# An antibody Fv against a DUF5710 domain-containing protein

The target is a DUF5710 domain-containing protein from an unclassified gammaproteobacterium, and the sequence used may be just one domain of it. The site centres on a short, charged helix and the loop that follows it.

Target sequence: MEVTKTLLAGKSGTKRYLREYGDNLYCVRYRQDKEKGKRYTTVELIVDEGQLFKGYYQEVHGPHPTQNVNLQIEFSEFELRDRVKAAGARWDKAKKLWELPFYKVKKLGLESRMVNNNPKIHG

Starting Fv: VH: QVQLKESGPGLVAPSQSLSITCTVSGFSRTRPTRNWVRQPPEKGLEWLGMIFSNGVEWYNSALKSRLSITKDNSKSQVFLKMNSLQTDDTARYYCAMSVFFNIIDYWGQGTLVTVSA VL: NIMMTQSPSSLAVSAGEKVTMSCKSSQSVLGKFPRKQYLAWYQQKPGQSPKLLIYWASTRASGVPDRFTGSGSGTDFTLTINSVQTEDLAVYYCHQYLEDHTFGGGTKLEIK

Co-folded model of the target and the binder:
Amino acid sequence: MEVTKTLLAGKSGTKRYLREYGDNLYCVRYRQDKEKGKRYTTVELIVDEGQLFKGYYQEVHGPHPTQNVNLQIEFSEFELRDRVKAAGARWDKAKKLWELPFYKVKKLGLESRMVNNNPKIHG
Amino acid sequence: QVQLKESGPGLVAPSQSLSITCTVSGFSRTRPTRNWVRQPPEKGLEWLGMIFSNGVEWYNSALKSRLSITKDNSKSQVFLKMNSLQTDDTARYYCAMSVFFNIIDYWGQGTLVTVSA
Amino acid sequence: NIMMTQSPSSLAVSAGEKVTMSCKSSQSVLGKFPRKQYLAWYQQKPGQSPKLLIYWASTRASGVPDRFTGSGSGTDFTLTINSVQTEDLAVYYCHQYLEDHTFGGGTKLEIK
Repeated sequence: MEVTKTLLAGKSGTKRYLREYGDNLYCVRYRQDKEKGKRYTTVELIVDEGQLFKGYYQEVHGPHPTQNVNLQIEFSEFELRDRVKAAGARWDKAKKLWELPFYKVKKLGLESRMVNNNPKIHG
Repeated sequence: QVQLKESGPGLVAPSQSLSITCTVSGFSRTRPTRNWVRQPPEKGLEWLGMIFSNGVEWYNSALKSRLSITKDNSKSQVFLKMNSLQTDDTARYYCAMSVFFNIIDYWGQGTLVTVSA
Repeated sequence: NIMMTQSPSSLAVSAGEKVTMSCKSSQSVLGKFPRKQYLAWYQQKPGQSPKLLIYWASTRASGVPDRFTGSGSGTDFTLTINSVQTEDLAVYYCHQYLEDHTFGGGTKLEIK
């Protein structure tokens, strides 16, 4: 069967298929079989997903947005300490580090203060 | 392990707008569909709408003109806005998630919104 | 819009009895591909959020006891509780998810 048109999910004309198949819908394809004189509409569904390899997300994108990360803030940095406390950071007494979700660290522009081995990936 | 938590205003005056935030945690997927459902006191459930991971929105046709659903994937948040509130909009408002087709399988605790002069 | 009508609105039974409740849709909720009934059942205990019991009309959700069974097709659906337990005190809602999502009015189950 020859594919004559492909619509990725979210494009115009895919809404009714999203309503039936949900967010697993990848695309809608229109097809024809000239030997039989028939046309078809087919859908492709994502049935499984995962990382390309363990740790891929962290290597390409860095920490997950909701992942807690550790910040190094010197005792003398009162203004910075107050800013992270206002954002909801918690002091980890054992590590002597501040703990905060990554999306908040990014919002505050404090990625350079992170002390975990979470590589930054240009993506 | 998936948790949904709604945060809303509690009390709203008639003719004003409602804004509710749903925060999702404990999920392993980046593509969950978010639903909003409400339940007036001692009454049944009414689906308000949903937003797909790709940003496509789908609203209850009877309420569409008053509703807006938006998301912020960087914060794992979904927002409901509802305009022109009346006293019969008093309800518990639930955030709910679909991860398999559009089956609603994860529900928050809901937040009570009272519309009163 | 597909309207969902549940009956009865309430019932009371003794523990151990069999309970049957009905849900009727104003039009078919049968999907084309997959050919499944886009029909779910929810349990809502007092003061709690709804909990998914059944989807595809007859498939039990994870962790749902075997005493809960869903059946039916087309426009007529049934939830059966084969031996009611005291913790089954709840309102039960049917739900269609083929088109604009709609819920039934609910069936309140009380235990004598």

Nothing was measured in the lab: all structures were predicted, and each effect was called from those predictions. Antibody residues are marked HC (heavy chain) or LC (light chain) and numbered sequentially along each chain. Residues without a chain label belong to the target.

The helix runs from Lys15 to Tyr21 and the loop from Gly22 to Leu25, with Ala9, Gly10, Ile46 and Glu49 nearby. In the starting model, CDR-H2 lay against Lys15, Leu18 and Arg19, while HC Thr33 and HC Ser53 hydrogen-bonded to Asp23. CDR-H3 and CDR-L1 met the end of the helix. Each mutant was built on, and compared with, the best design so far, here called the parent sequence.

## The heavy chain along the helix and loop

The first mutant, HC p.Phe52Tyr/p.Trp58Phe/p.Asp105Glu, was predicted to improve binding and became the parent sequence. HC Tyr52 kept the packing on Leu18, Gly22 and Asp23 and added a hydrogen bond to the Leu18 backbone. HC Trp58 had rested on Arg19, whereas the smaller phenylalanine also reached Lys15 and Leu18. HC position 105 made no lasting contact in either form.

Elsewhere, salt bridges formed from HC Arg31 to Asp23 and from LC Asp100 to Arg19, and HC Val99 bonded through its backbone to Asn24. HC Asn102 and LC Tyr38 lost their bonds to the backbones of Leu18 and Glu20, respectively. With three simultaneous mutations, no single one could take the credit.

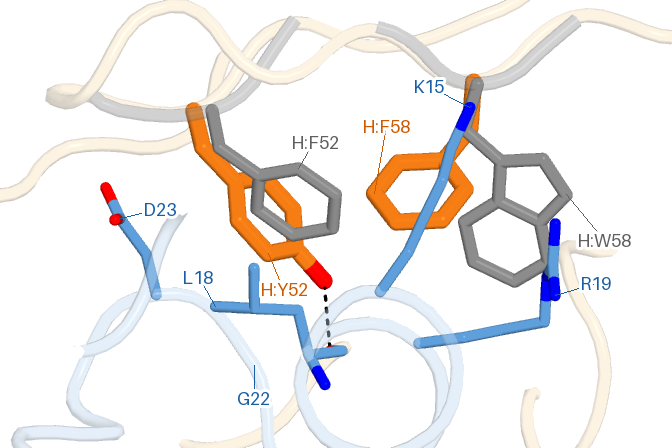
HC p.Phe52Tyr/p.Trp58Phe beside target Lys15, Leu18, Arg19, Gly22 and Asp23, with old side chains in gray, new ones in orange and target residues in blue. Only one of the repeated predictions is pictured each time, with dashes for its possible hydrogen bonds; only those that persist from model to model count as bonds in the text.

HC p.Asn54Asp/p.Phe58Ala scored far below the parent sequence, and the Fv could no longer be placed with confidence. HC Asn54 had only grazed Ala9, Gly10, Leu18 and Asp23, so an aspartate there would bring negative charge near nonpolar groups and another acid. Alanine at HC 58 removed the ring that had covered Lys15, Leu18 and Arg19. Either could have been responsible.

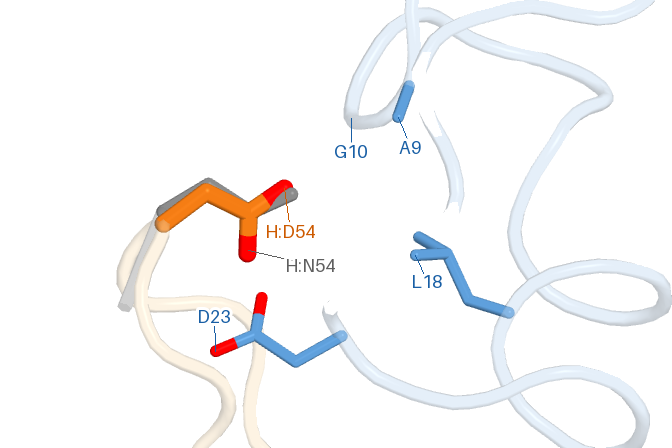
HC p.Asn54Asp laid onto the earlier design's pose, near target Ala9, Gly10, Leu18 and Asp23.

HC p.Pro32Ile/p.Phe58Val/p.Asn102Leu was predicted to impair binding severely, again without a reliable pose. HC Pro32 in CDR-H1 had been only marginally in touch with Asp23. Valine is probably too short to replace the ring at HC 58, and leucine cannot make the side-chain hydrogen bond that HC Asn102, in CDR-H3, had offered the Arg19 backbone. These effects could not be separated.

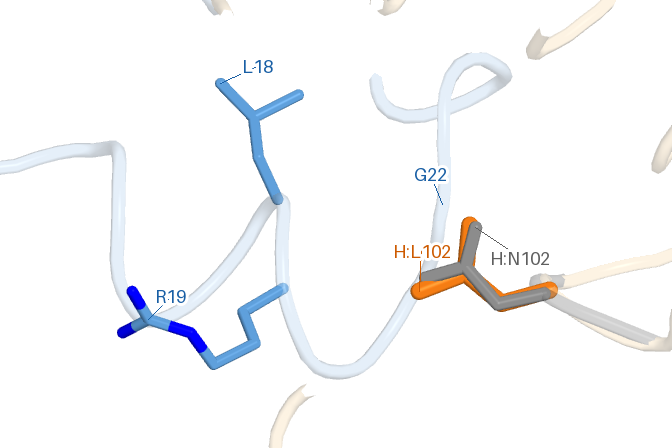
HC p.Asn102Leu laid onto the earlier design's pose, near target Leu18, Arg19 and Gly22.

The pair HC p.Arg31Leu/LC p.Tyr97Trp scored below the parent sequence, and its placement was uncertain. HC Arg31 had packed on Asp23 and Ile46 and held Asp23 by both a salt bridge and a bond to its backbone. Leucine could supply only packing. LC Tyr97 in CDR-L3 had just brushed Arg19, though a bulkier ring there may also have contributed.

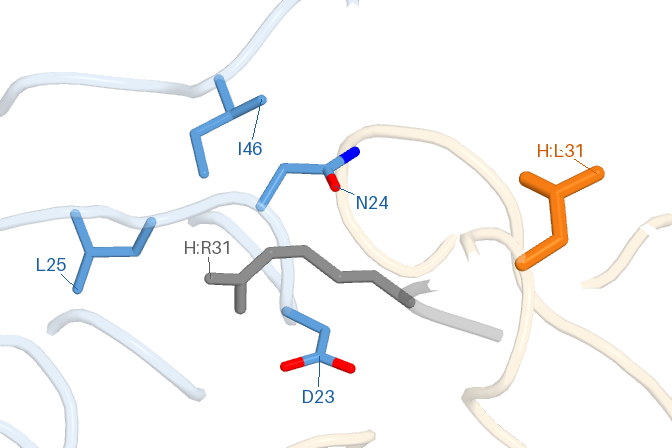
HC p.Arg31Leu laid onto the earlier design's pose, near target Asp23, Asn24, Leu25 and Ile46.

The reversion HC p.Tyr52Phe scored above the parent sequence and was carried forward. The ring still packed on Leu18, Gly22 and Asp23, but the bond to the Leu18 backbone went with the hydroxyl. HC Asn102 regained its own bond to that backbone, and LC Tyr38 its bond to the Glu20 backbone. HC Arg31 lost its salt bridge, and HC Phe58 its contact with Leu18.

The hydroxyl may simply have been competing with HC Asn102, so its hydrogen bond was no net gain. The first mutant's advantage therefore seemed to come from HC position 58 or 105.

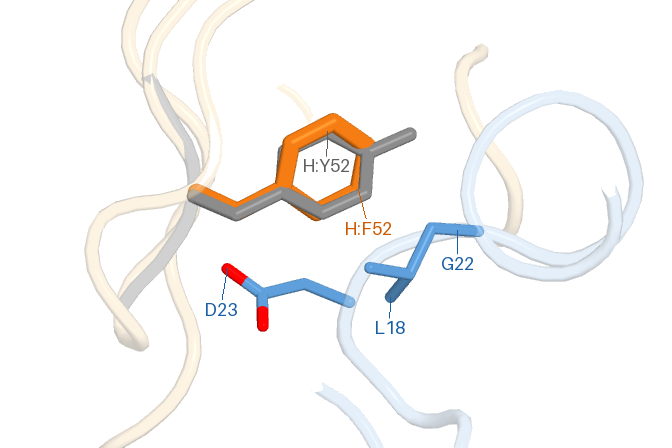
HC p.Tyr52Phe near target Leu18, Gly22 and Asp23, with the old binder laid onto the new pose.

## CDR-H1 and the contacts around Arg19

With HC p.Thr30Tyr/p.Pro32Asn/LC p.Asp100Trp, predicted binding was greatly impaired and no dependable pose emerged. HC Thr30 had packed on Glu49 and bonded to it through both backbone and side chain, an arrangement a long tyrosine is unlikely to reproduce. Tryptophan at LC 100 abolished the charge that had paired with Arg19. The share due to HC Asn32, at a position that had only skimmed Asp23, was unknown.

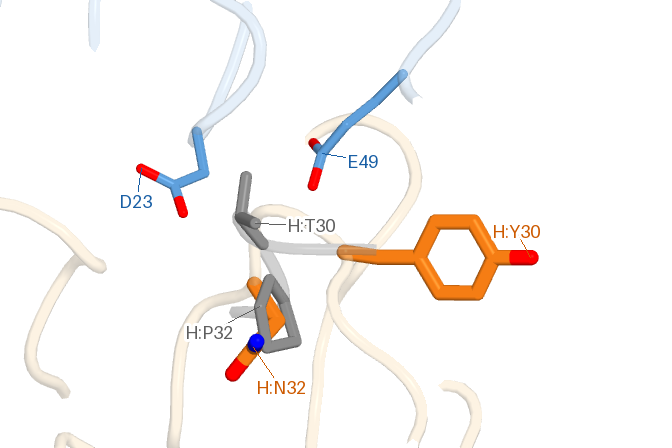
HC p.Thr30Tyr/p.Pro32Asn with target Asp23 and Glu49.

HC p.Arg31Lys/LC p.Asp100Ser fell far below the parent sequence, although the complex could still be modelled. The lysine packed on Asp23 but not on Ile46, which the arginine had reached. LC Ser100 made only a glancing contact with Arg19 in place of the salt bridge, and LC Lys32 lost its backbone bond to Glu20. New packing by HC Phe101 on Leu45 and LC Pro34 on Tyr21 did not compensate. Keeping a positive charge at HC 31 and a polar group at LC 100 was evidently not enough.

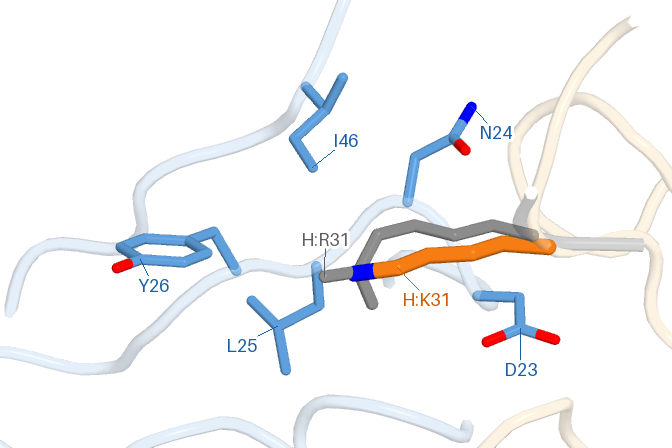
HC p.Arg31Lys with target Asp23, Asn24, Leu25, Tyr26 and Ile46.

On its own, HC p.Phe58Glu was predicted to impair binding heavily, leaving no convincing pose. An acid might seem a natural partner for Lys15 and Arg19, but the phenylalanine had been packing against them. Both have long aliphatic stems that suit a flat ring, and arginine can also stack on one. The position appeared to need an aromatic surface more than an opposite charge, consistent with the alanine and valine mutants.

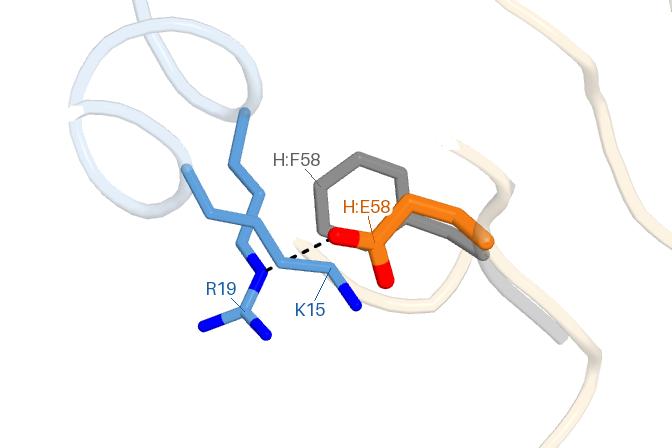
HC p.Phe58Glu with target Lys15 and Arg19.

## CDR-L1 at the end of the helix

LC p.Tyr38Leu scored below the parent sequence. The tyrosine had packed on Glu20 and hydrogen-bonded to its backbone, while the shorter leucine made no persistent contact. LC Phe33 gained a backbone bond to Glu20 and packing on Tyr21, but these apparently did not make up the loss.

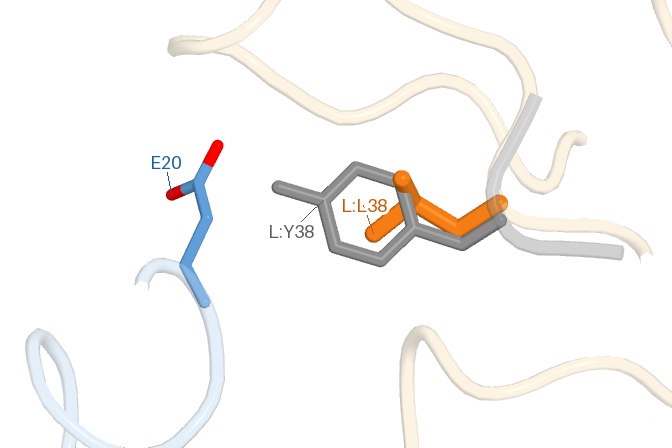
LC p.Tyr38Leu with target Glu20.

LC p.Pro34Thr/p.Tyr38Leu was predicted to improve binding and became the new parent sequence. LC Pro34 had made only slight contact with Tyr21. The threonine packed on Glu20 and Tyr21 and bonded to Glu20 through both backbone and side chain, while LC Leu38 stayed at the margin of Glu20. LC Phe33 also reached Arg16, and HC Val56 reached Gly10. The backbone bond to Asn24 passed from HC Val99 to HC Phe101, and HC Glu57 lost one to Lys15.

Since the leucine alone had been unfavorable, the gain pointed to the threonine, which offers a hydroxyl and a backbone NH that proline lacks. It was never tried alongside LC Tyr38.

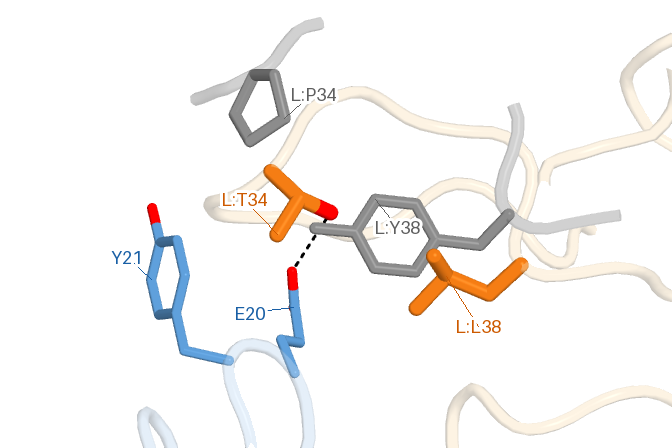
LC p.Pro34Thr/p.Tyr38Leu with target Glu20 and Tyr21.

## The CDR3 loops

HC p.Asn102Met/LC p.Asp100Tyr came in below the parent sequence. The methionine packed on Arg19, Glu20 and Gly22 but gave up the asparagine's bonds to the Leu18 and Arg19 backbones. The tyrosine lay against Arg19 without the salt bridge. Among smaller shifts, HC Val56 left Gly10 and LC Leu38 settled on Glu20. Both mutations traded polar pairing for packing, probably a poor exchange where a helix ends and exposes its carbonyls beside a charged side chain.

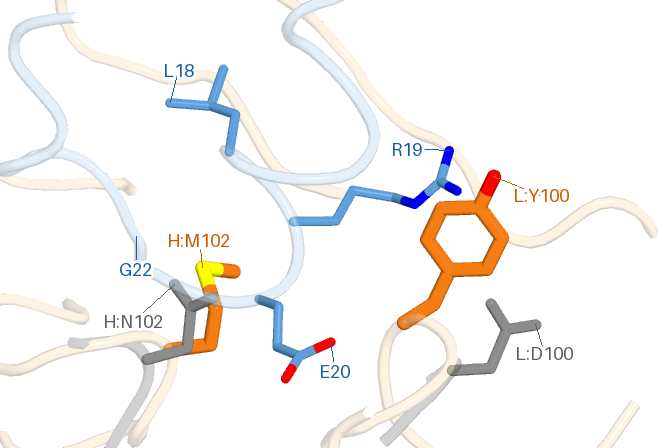
HC p.Asn102Met/LC p.Asp100Tyr with target Leu18, Arg19, Glu20 and Gly22.

Reverting with HC p.Glu105Asp left predicted binding essentially unchanged, and the glutamate stayed. Neither acid made a sustained contact with the target. By elimination, this suggested that HC Phe58 had been the useful part of the first mutant, though it was never introduced alone.

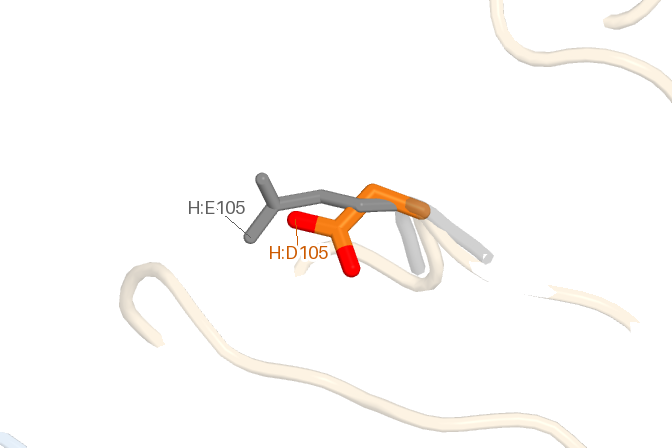
HC p.Glu105Asp, with no target residue close enough to be drawn.

## CDR-H1 and CDR-H2 around Asp23

HC p.Pro32Ser/p.Asn54Met scored above the parent sequence and replaced it. Where the proline had hardly met Asp23, HC Ser32 formed a backbone hydrogen bond to it. HC Met54 gave up the asparagine's bond to the Ala9 backbone and instead packed on Ala9, Gly10 and Leu18, a nonpolar patch suited to a flexible, hydrophobic side chain. HC Arg31 gained a bond to the Leu25 backbone, and the Asn24 bond shifted from HC Phe101 to HC Val99. Either mutation, or both, could explain the gain.

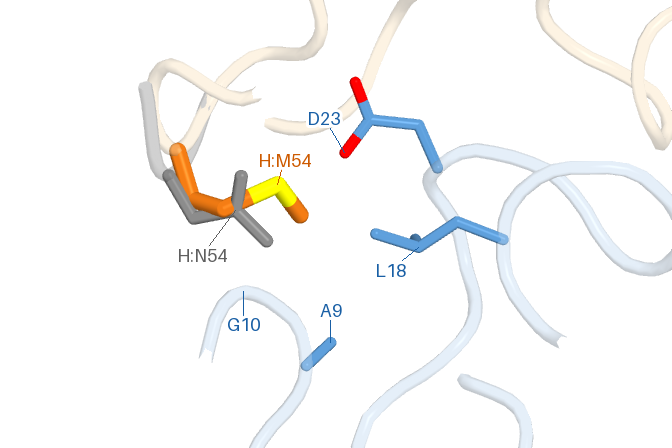
HC p.Asn54Met with target Ala9, Gly10, Leu18 and Asp23.

HC p.Ser32His scored level with the parent sequence, so the serine was kept. Histidine made the same backbone bond to Asp23, suggesting that the main chain mattered more here than the side chain. The earlier isoleucine and asparagine at this position had come with other mutations, so they did not test that idea.

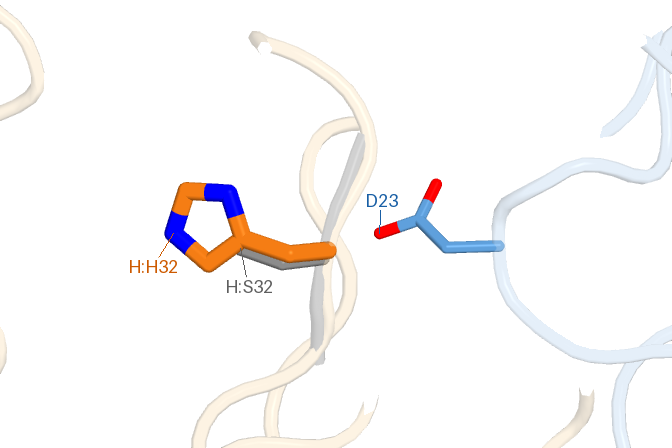
HC p.Ser32His with target Asp23.

## The resulting interface

The best design carried HC p.Pro32Ser/p.Asn54Met/p.Trp58Phe/p.Asp105Glu and LC p.Pro34Thr/p.Tyr38Leu. It scored far above the starting Fv, and its interface was predicted with confidence.

Final Fv: VH: QVQLKESGPGLVAPSQSLSITCTVSGFSRTRSTRNWVRQPPEKGLEWLGMIFSMGVEFYNSALKSRLSITKDNSKSQVFLKMNSLQTDDTARYYCAMSVFFNIIEYWGQGTLVTVSA VL: NIMMTQSPSSLAVSAGEKVTMSCKSSQSVLGKFTRKQLLAWYQQKPGQSPKLLIYWASTRASGVPDRFTGSGSGTDFTLTINSVQTEDLAVYYCHQYLEDHTFGGGTKLEIK

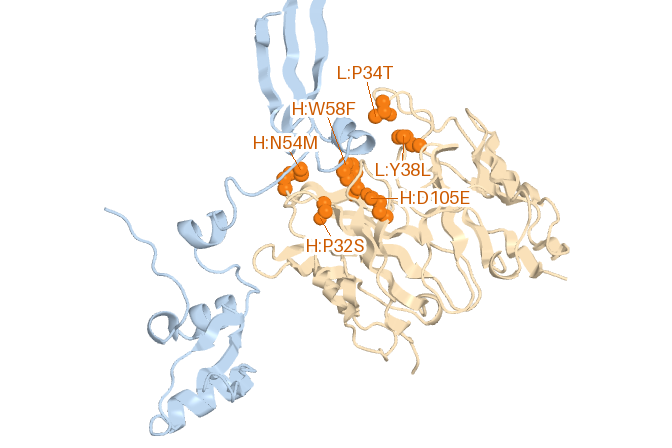
The whole final complex, with the target in pale blue, the Fv in pale orange and side chains that differ from the start as orange spheres.

## What the target wants from a binder

Along the helix, the predictions favored nonpolar cover from CDR-H2: phenylalanine at HC 52 over Leu18 and Gly22, phenylalanine at HC 58 against Lys15 and Arg19, and possibly methionine at HC 54 on Ala9 and Gly10.

Around that core they favored polar partners. Asp23 was held by HC Thr33, HC Ser53 and the backbone of HC 32, where serine and histidine served equally. LC Thr34 engaged Glu20. The best design also kept HC Thr30 on Glu49, HC Arg31 on Asp23 and Ile46, HC Asn102 on the helix backbone and LC Asp100 on Arg19, although these four were only ever replaced in combined mutants.

The predictions argued against a small or acidic residue at HC 58, a hydroxyl on the HC 52 ring, and removing LC Tyr38 without another partner for Glu20. They also disfavored trading the salt bridge and the hydrogen bonds at the helix end for hydrophobic bulk.